Editing an antibody Fv against a gas vesicle protein

An arginine on a helix of the target, a gas vesicle protein, stood out because both chains of the starting antibody Fv touched it. All structures and effects on binding described here were computed, not measured in a laboratory.

Target sequence: MGLVTEIVALPVAPFRGIAWVLDKVVRAAEQEYYDPGPVQEALADLERKRQEGHVDEEEFEQREQALLQRLEEIRIYRLSQAGPDGT

Starting design: VH: QVQLQESGPGLVAPSQSLSITCTVSGFSLTDNNMNWVRQPPGKGLEWLGMILTGGHKIYNSALKSRLSISKDNSKSQVFLKMNSLHTDDTARYYCARDDPRSFDYWGQGTTVTVSS VL: DIVLTQSPASLSASVGETVTITCRASGNLYYFVAWYQQKQGKSPQLLVYYTNKLQDGVPSRFSGSGSGTQYSLKINSLQPDDFGSYYCQHSDGQLTFGGGTKLEIK

Co-folded model of the target and the binder:
């Protein structure tokens, strides 16, 4: 319960509409997953917490490293998409 | 301490192949992506390609047909091969570690001259 | 392919001056921009990554900024050790270096 609610409830429909909806959901998820914006916001928030004294330097460095590793994953994904056939 | 060292042939004839080895220490090739960059005499930097921790390769599209990058994690070595050499391939060749912080460590580079 | 244009190609400045080097792109770089310093006869050294993050050991008189298609490296209060060549690099969708800026003492 609490799942993505109603995808398709068409009792007589061929599954072509379901596949199209699932394809759109997958594409939207990939765009969101590899969007650098949320990670950029998290880095900005972490910097504010550091300046406000809410995280010490050791915690800041560990959390920053994790966010930068996430940015690296996004960068590599986008490099691979623009490669030989991922334009 | 992180170290990278390139070893190459020095002088190579046109139309032949170039092979360069980058030997690393102070880190594991299973933890960092590795890059190749070259610099012709008196000119700027040109990225050649990279090999990811898992072995996937991404190449500069202009040079892709002539390049091959591979590695041996157990020997801590990364390999660059370039075919069909031309005098324009004369350059200093660098390997560089790719951390979440872009190219944070570079080797000293090795000069390759392509000449008859 | 994204074209990366670095300006100026060369720059003369005096110790104590502030200089700015600019990297312009034909498309959005999404902050995946780094800056490198290369002194004559040496390997490049990372100064700035992800637009505005200083690499460990880099003096705070270096700063990076930018968004979209234009990014800059600013060097406040130039020191004698700052003269050399500077390269921007972008790495979104492809990996390309700028053409370089040679910073010379006036």
């Amino acid at each position: 319960m609490g799942l993505v609610t109603e995808i398709v409830a068409l009792p007589v429909a061929p599954f072509r509409g379901i596949a199209w909806v699932l394809d759109k959901v997958v594409r939207a998820a990939e765009q969101e997953y590899y969007d650098p914006g949320p990670v950029q916001e998290a880095l900005a928030d972490l910097e504010r917490k550091r300046q406000e004294g809410h995280v010490d330097e050791e915690e800041f460095e560990q959390r920053e490293q994790a966010l930068l590793q996430r940015l690296e994953e996004i960068r590599i994904y986008r490099l691979s998409q623009a490669g030989p056939d991922g334009t | 301490q992180v170290q990278l060292q390139e070893s190459g042939p020095g002088l190579v004839a046109p139309s032949q192949s170039l092979s360069i080895t980058c030997t690393v220490s102070g880190f594991s090739l299973t933890d960092n992506n590795m890059n190749w960059v070259r610099q012709p005499p008196g000119k700027g930097l040109e990225w050649l390609g990279m090999i990811l921790t898992g072995g996937h390769k991404i190449y500069n599209s202009a040079l892709k047909s002539r390049l091959s990058i591979s590695k041996d994690n157990s020997k801590s070595q990364v390999f660059l091969k370039m075919n069909s050499l031309h005098t324009d391939d004369t350059a200093r060749y660098y390997c560089a570690r790719d951390d979440p912080r872009s190219f944070d460590y570079w080797g000293q580079g090795t000069t390759v001259t392509v000449s008859s | 392919d994204i074209v990366l244009t670095q300006s100026p190609a060369s720059l003369s400045a005096s110790v104590g001056e502030t200089v700015t080097i600019t990297c312009r792109a034909s498309g959005n770089l999404y902050y995946f921009v780094a800056w490198y310093q290369q002194k004559q006869g040496k390997s490049p050294q990372l100064l700035v990554y992800y637009t505005n993050k200083l690499q460990d050991g880099v003096p705070s008189r270096f700063s990076g900024s930018g968004s979209g298609t234009q990014y800059s490296l600013k060097i406040n209060s130039l020191q004698p050790d700052d003269f050399g060549s500077y390269y921007c690099q972008h790495s979104d969708g492809q990996l390309t270096f700028g053409g370089g800026t040679k910073l010379e003492i006036k």

Binder residues carry H: (heavy) or L: (light), and unprefixed residues are the target's, including that arginine, Arg75. Numbering is sequential along each chain.

Variant 1 was H:P100K/L:Y50L/L:S91D. H:Pro100 had rested on Gln69, L:Tyr50 on Leu71 and L:Ser91 on Arg75. This binder was predicted to stick worse than the running best, the starting design. No reliable pose emerged, though leucine may have covered Leu71 less well than a ring.

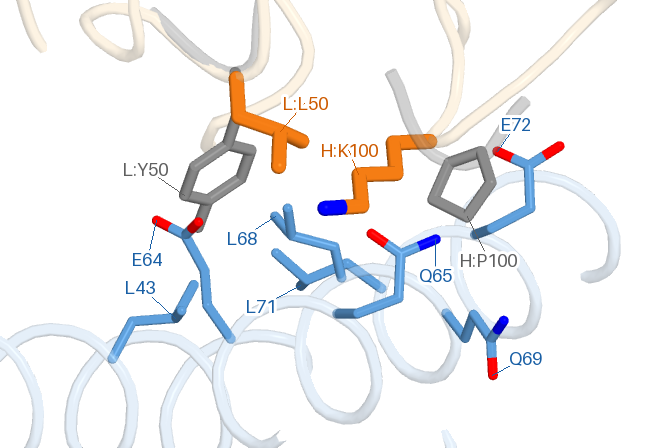
L:Y50L/H:P100K overlaid on the earlier pose near Gln69 and Leu71, with old side chains gray, new ones orange and target residues blue. Here and below, any dashes link polar atoms that lie close in one sampled model; some don't hold up in repeat predictions, and the text doesn't count them.

Variant 2 was L:Y49W/L:Y50Q/L:G93L. L:Tyr49 had grazed Leu68, L:Tyr50 had covered Leu71, and L:Gly93 had brushed Arg78, Leu79 and Ala82. Predicted affinity decreased sharply relative to the running best. The binder could not be placed with confidence; polar glutamine perhaps suited Leu71 poorly.

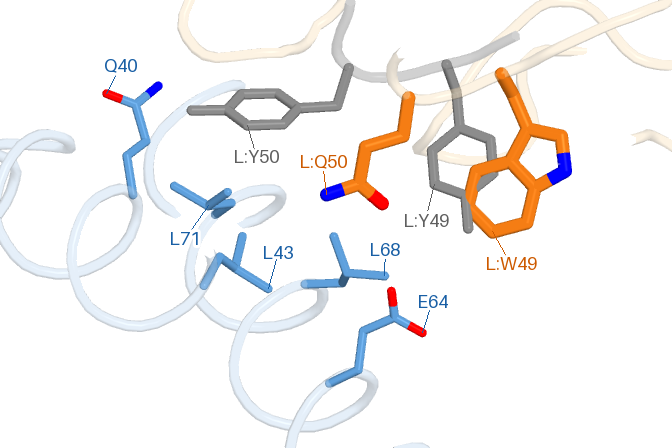
L:Y50Q/L:Y49W near Leu68 and Leu71.

Variant 3, L:S91A/L:L95I, changed a serine lying against Arg75 and a leucine just reaching Arg75 and Leu79. Contact with the target was expected to weaken. The geometry was uncertain, leaving the cost of these mild edits unexplained.

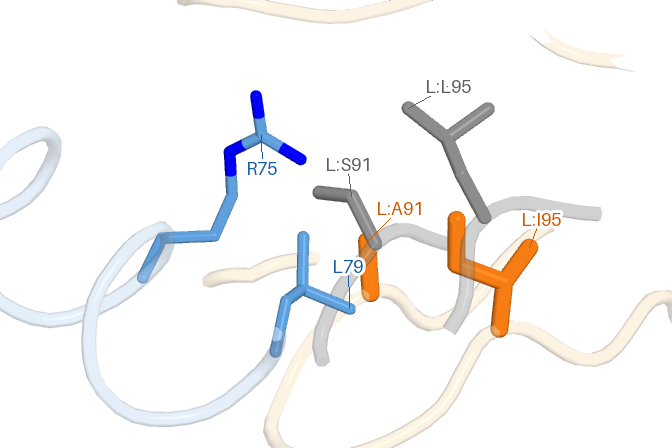
L:S91A/L:L95I beside Arg75 and Leu79.

Variant 4 was H:K57T/H:I58L/H:P100S. H:Lys57 had lacked a steady partner, H:Ile58 had leaned on Leu79, and H:Pro100 on Gln69. This form was predicted to grip more tightly and became the running best. In a shifted pose, H:Ser100 met Glu72 and Ile76 and made a backbone hydrogen bond to Arg75. H:Leu58 lay on Ala82 and Gly83, and H:Thr57 grazed Gly83 and Pro84. Gln40 traded a hydrogen bond with L:Tyr30 for one with L:Asn28, and H:Asp98 no longer sat near the like-charged Glu72. Replacing rigid proline may have let the loop settle and eased that repulsion, but no edit was tested alone.

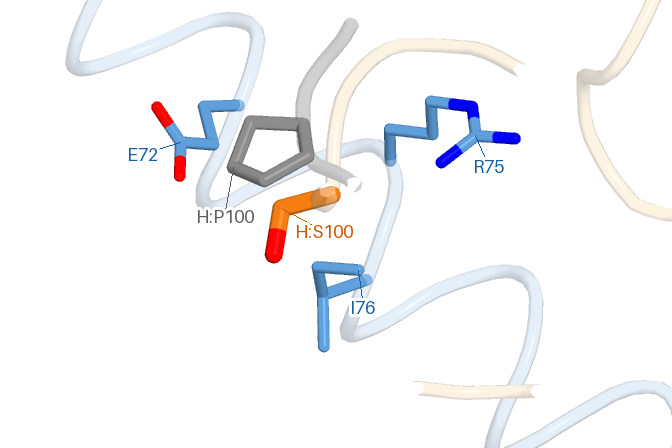
H:P100S with Glu72, Arg75 and Ile76, the binders superposed.

Variant 5 was H:D98Y/L:Y30H/L:Y31N. H:Asp98 had formed a salt bridge with Arg75, L:Tyr30 had covered Pro36, Gly37 and Gln40, and L:Tyr31 had met Gln40, Leu43 and Leu71. With these edits, computed affinity fell steeply. No dependable pose resulted; losing a charge pair and two broad rings was a plausible cause.

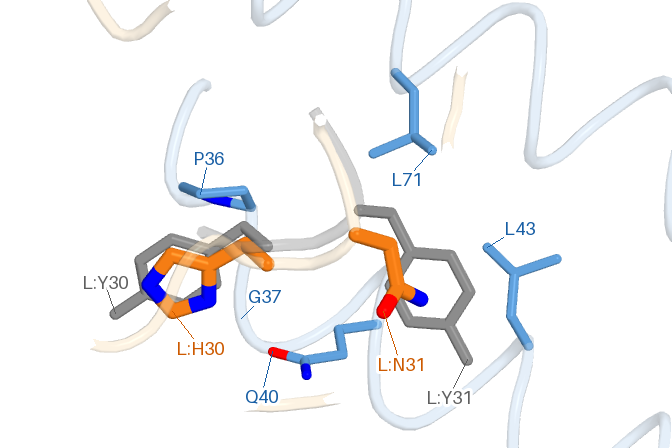
L:Y30H/L:Y31N overlaid on the earlier pose near Pro36, Gln40 and Leu43.

Variant 6 was H:L58W/H:R101F/L:K53Y. H:Leu58 had rested on Ala82 and Gly83, H:Arg101 had skimmed Glu72 and Arg75, and L:Lys53 had paired with Glu64 while touching Leu68. The binder was predicted to stick far worse than the running best. Its placement was unresolved, but tyrosine could not supply the positive charge facing Glu64, which probably contributed.

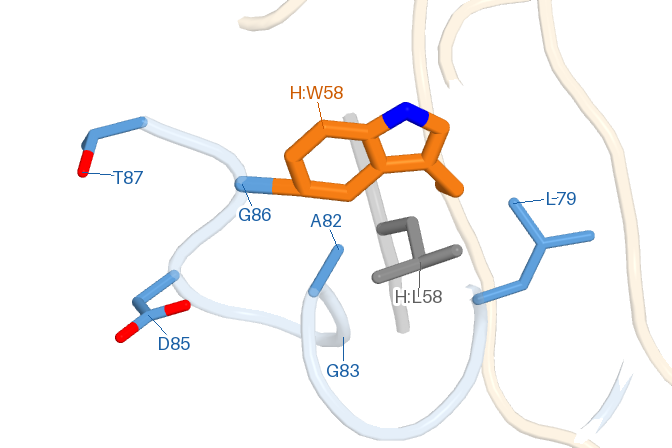
H:L58W near Leu79, Ala82 and Gly83.

Variant 7 was H:R101D/L:F32Y/L:S91L. Besides the lightly engaged H:Arg101, it changed L:Phe32, nestled among Pro36, Leu71, Ile74 and Arg75, and L:Ser91, hydrogen-bonded to Arg75. Modelled affinity decreased greatly against the running best. No trustworthy contacts emerged. An added hydroxyl may have suited the largely nonpolar patch badly, or Glu72 may have repelled the aspartate.

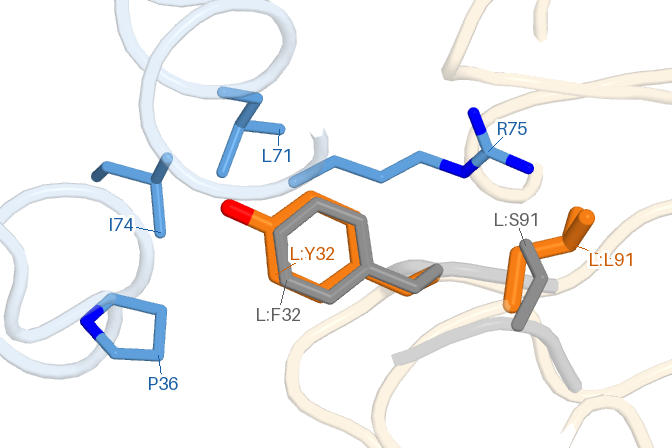
L:F32Y/L:S91L overlaid on the earlier pose near Leu71, Ile74 and Arg75.

Variant 8 was H:S102Y/L:N28S/L:S91Q. H:Ser102 had just reached Arg75, while L:Asn28 and L:Ser91 had hydrogen-bonded to Gln40 and Arg75 respectively. Contact was expected to weaken greatly. The pose was doubtful, so crowding of Arg75 by two larger side chains remained a guess.

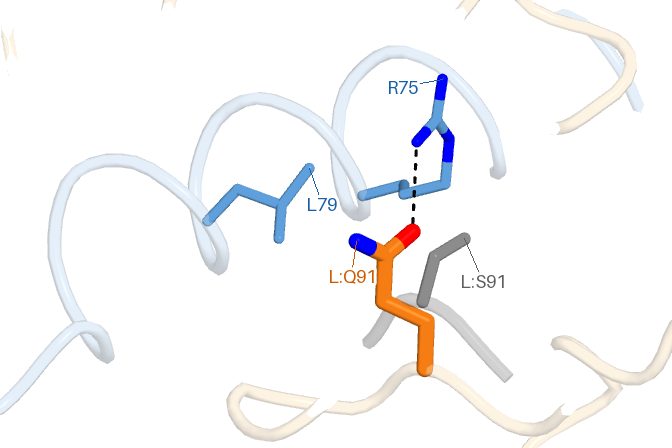
L:S91Q beside Arg75 and Leu79.

Variant 9, L:Y31Q/L:G93W, replaced the ring on Gln40, Leu43 and Leu71 and the glycine bordering Arg78, Leu79 and Ala82. This form was predicted to grip far less tightly. It had no clear placement; tryptophan may have lacked room, as leucine perhaps had in variant 2.

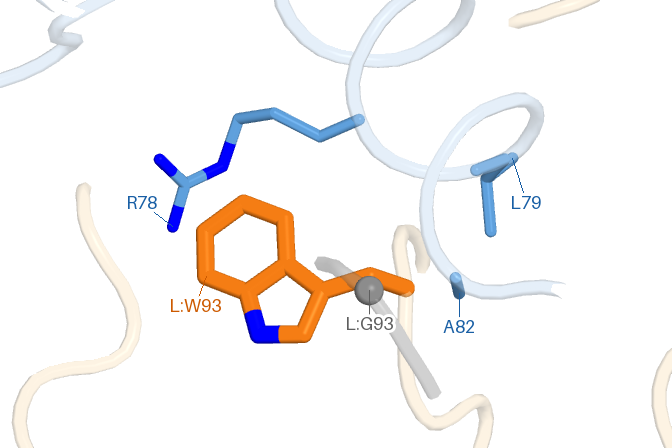
L:G93W overlaid on the earlier pose near Arg78, Leu79 and Ala82.

Variant 10, L:N28T/L:F32V, altered the asparagine bonded to Gln40 and the phenylalanine among Pro36, Leu71, Ile74 and Arg75. With this pair, predicted affinity fell. The pose shifted, L:Thr28 found no steady partner, and L:Val32 only grazed Arg75. H:Met50 left Leu79, and H:Asp98 again approached Glu72. Both replacements were probably too short to keep the old contacts.

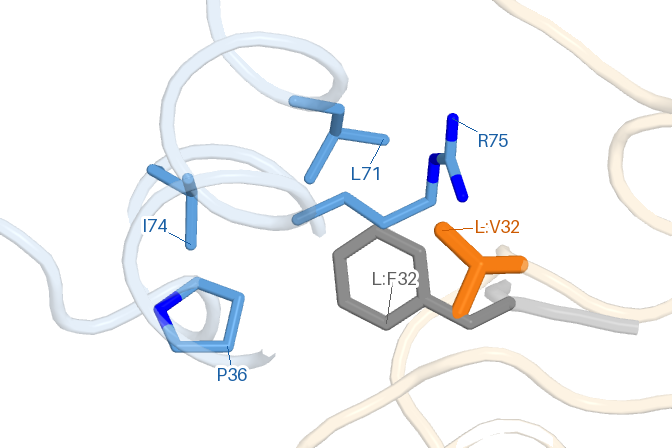
L:F32V with Pro36, Leu71, Ile74 and Arg75.

Variant 11 was H:M34V/H:H56K/L:G93A. Neither heavy-chain residue had touched the target steadily, and L:Gly93 had brushed Arg78, Leu79 and Ala82. This binder was predicted to stick better than the running best and replaced it. H:Lys56 hydrogen-bonded to the backbone of Ser80 and Ala82, L:Ala93 grazed Leu79, and H:Val34 made no steady contact. H:Leu52 left Ser80, and L:Ser91 lost a hydrogen bond to Arg75, although its backbone made one. Carbonyls exposed at a helix end suit lysine, a plausible but unisolated source of the gain.

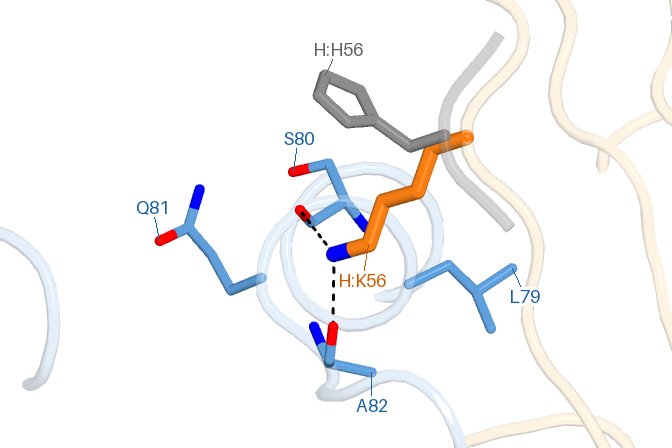
H:H56K near Ser80, Gln81 and Ala82.

Variant 12 was H:L58F/L:Y30F/L:Y31L. H:Leu58 had touched Ala82, and the two tyrosines had spanned Pro36, Gly37, Gln40 and Leu43. Computed affinity decreased sharply from the running best. The arrangement was unreliable, but as in variants 5 and 9, losing the L:Tyr31 ring may have mattered.

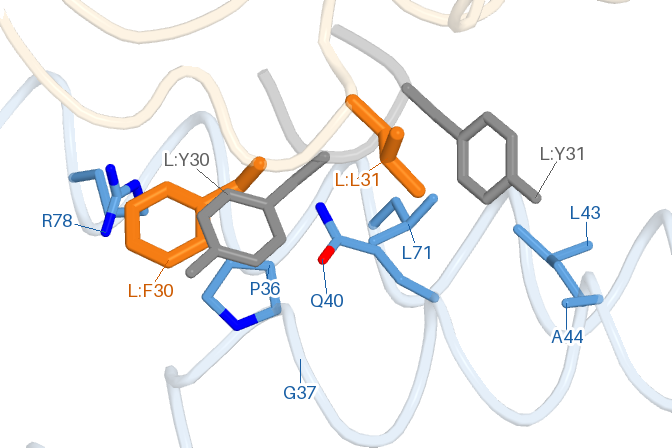
L:Y30F/L:Y31L near Pro36, Gln40 and Leu43.

Variant 13 was H:N33V/H:K56S/L:K53F. H:Asn33 had skimmed Leu79, H:Lys56 had bonded to Ser80 and Ala82, and L:Lys53 had met Glu64 and Leu68. Contact was predicted to weaken severely. No convincing pose appeared; removing both lysines likely cost polar contacts at opposite ends of the site.

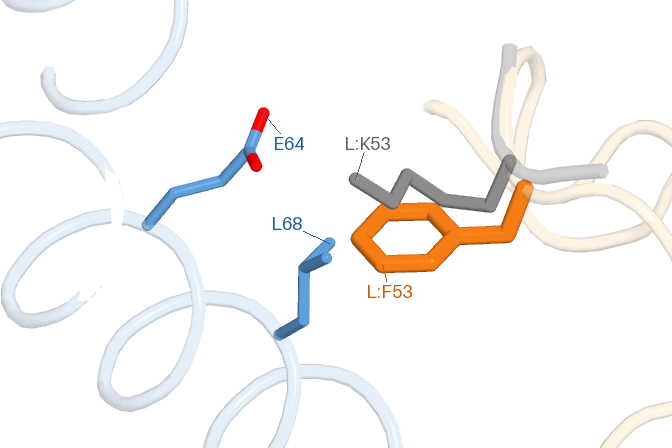
L:K53F beside Glu64 and Leu68.

Variant 14 was L:Y30F/L:F32G/L:Y50R. L:Tyr30 had covered Pro36, Gly37 and Gln40, and L:Phe32 had covered Leu71, Ile74 and Arg75. L:Tyr50 had lain along Leu68, Leu71 and Glu72, bonding to the Glu72 backbone. This form was expected to grip much less tightly. Its position was undetermined, but stripping two rings from Leu71 probably removed central packing.

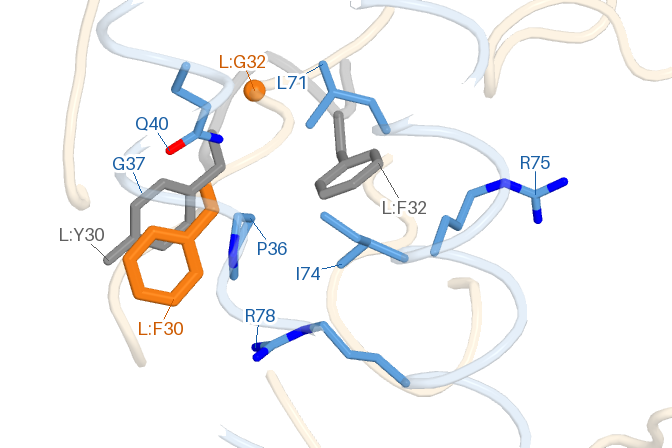
L:Y30F/L:F32G near Pro36, Leu71 and Arg75.

Variant 15 was L:Y30V/L:S91Q/L:D92F. Along with that same L:Tyr30, it changed the serine whose backbone bonded to Arg75 and the aspartate salt-bridged to Arg78. With these edits, modelled affinity fell steeply. L:Val30 kept only Pro36, L:Gln91 retained the backbone bond, and L:Phe92 lay against Arg75 and Arg78. H:Arg101 gained a salt bridge with Glu72, but L:Tyr31 lost Leu43, and L:Tyr50 lost Leu68 and its hydrogen bond. The new contacts apparently could not repay the lost charge pair and tyrosine packing.

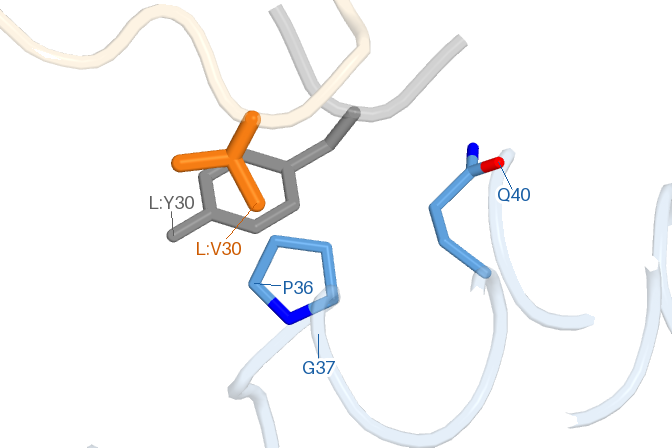
L:Y30V with Pro36, Gly37 and Gln40.

Variant 16, H:D98N/L:Y30F/L:F32L, changed the aspartate paired with Arg75 and the rings over Pro36 and Leu71. The binder was predicted to stick far worse than the running best. Without a credible pose, neutralising the partner of Arg75 and shrinking L:Phe32 were only suspects.

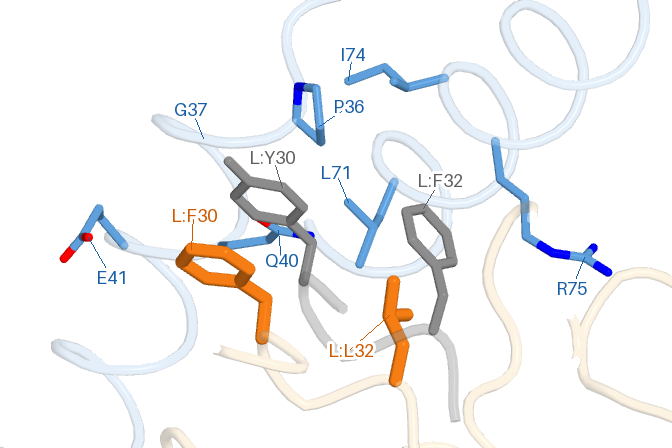
L:Y30F/L:F32L near Pro36, Ile74 and Arg75.

Variant 17, L:T51A/L:N52R, edited two residues with no steady target contact. Predicted affinity increased over the running best, and both edits were kept. L:Ala51 still had no steady partner, whereas L:Arg52 formed salt bridges with Glu47 and Glu64. These likely outweighed its closeness to the like-charged Arg50, though the two edits were not separated.

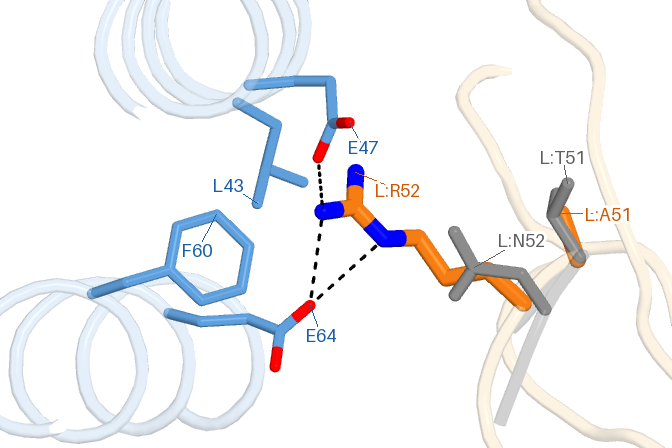
L:N52R/L:T51A near Glu47, Phe60 and Glu64.

Variant 17 was the overall best, with a confidently modelled interface and predicted binding far better than the start. It carried H:M34V/H:H56K/H:K57T/H:I58L/H:P100S and L:T51A/L:N52R/L:G93A.

Final design: VH: QVQLQESGPGLVAPSQSLSITCTVSGFSLTDNNVNWVRQPPGKGLEWLGMILTGGKTLYNSALKSRLSISKDNSKSQVFLKMNSLHTDDTARYYCARDDSRSFDYWGQGTTVTVSS VL: DIVLTQSPASLSASVGETVTITCRASGNLYYFVAWYQQKQGKSPQLLVYYARKLQDGVPSRFSGSGSGTQYSLKINSLQPDDFGSYYCQHSDAQLTFGGGTKLEIK

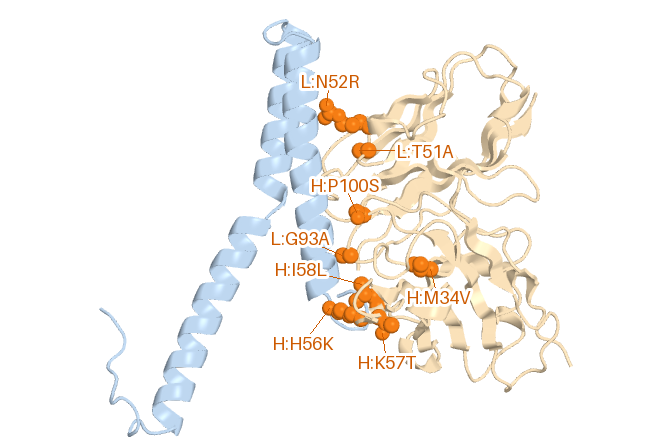
The whole final complex, target pale blue and binder pale orange, with side chains that differ from the start as orange spheres.

Since edits always came in groups, preferences at single positions remained inferences. The predictions favored an aromatic core: L:Tyr30 and L:Tyr31 over Pro36, Gln40 and Leu43, and L:Phe32 and L:Tyr50 around Leu71. Around it they favored complementary charges, with H:Asp98 at Arg75, L:Asp92 at Arg78, L:Lys53 at Glu64, and L:Arg52 between Glu47 and Glu64. They also favored hydrogen bonds from L:Asn28 to Gln40 and H:Lys56 to the helix end, and small residues at H:Ser100, L:Ser91 and L:Ala93. They argued against shrinking the rings, neutralising the paired charges, or adding bulk beside Arg75 and Leu79.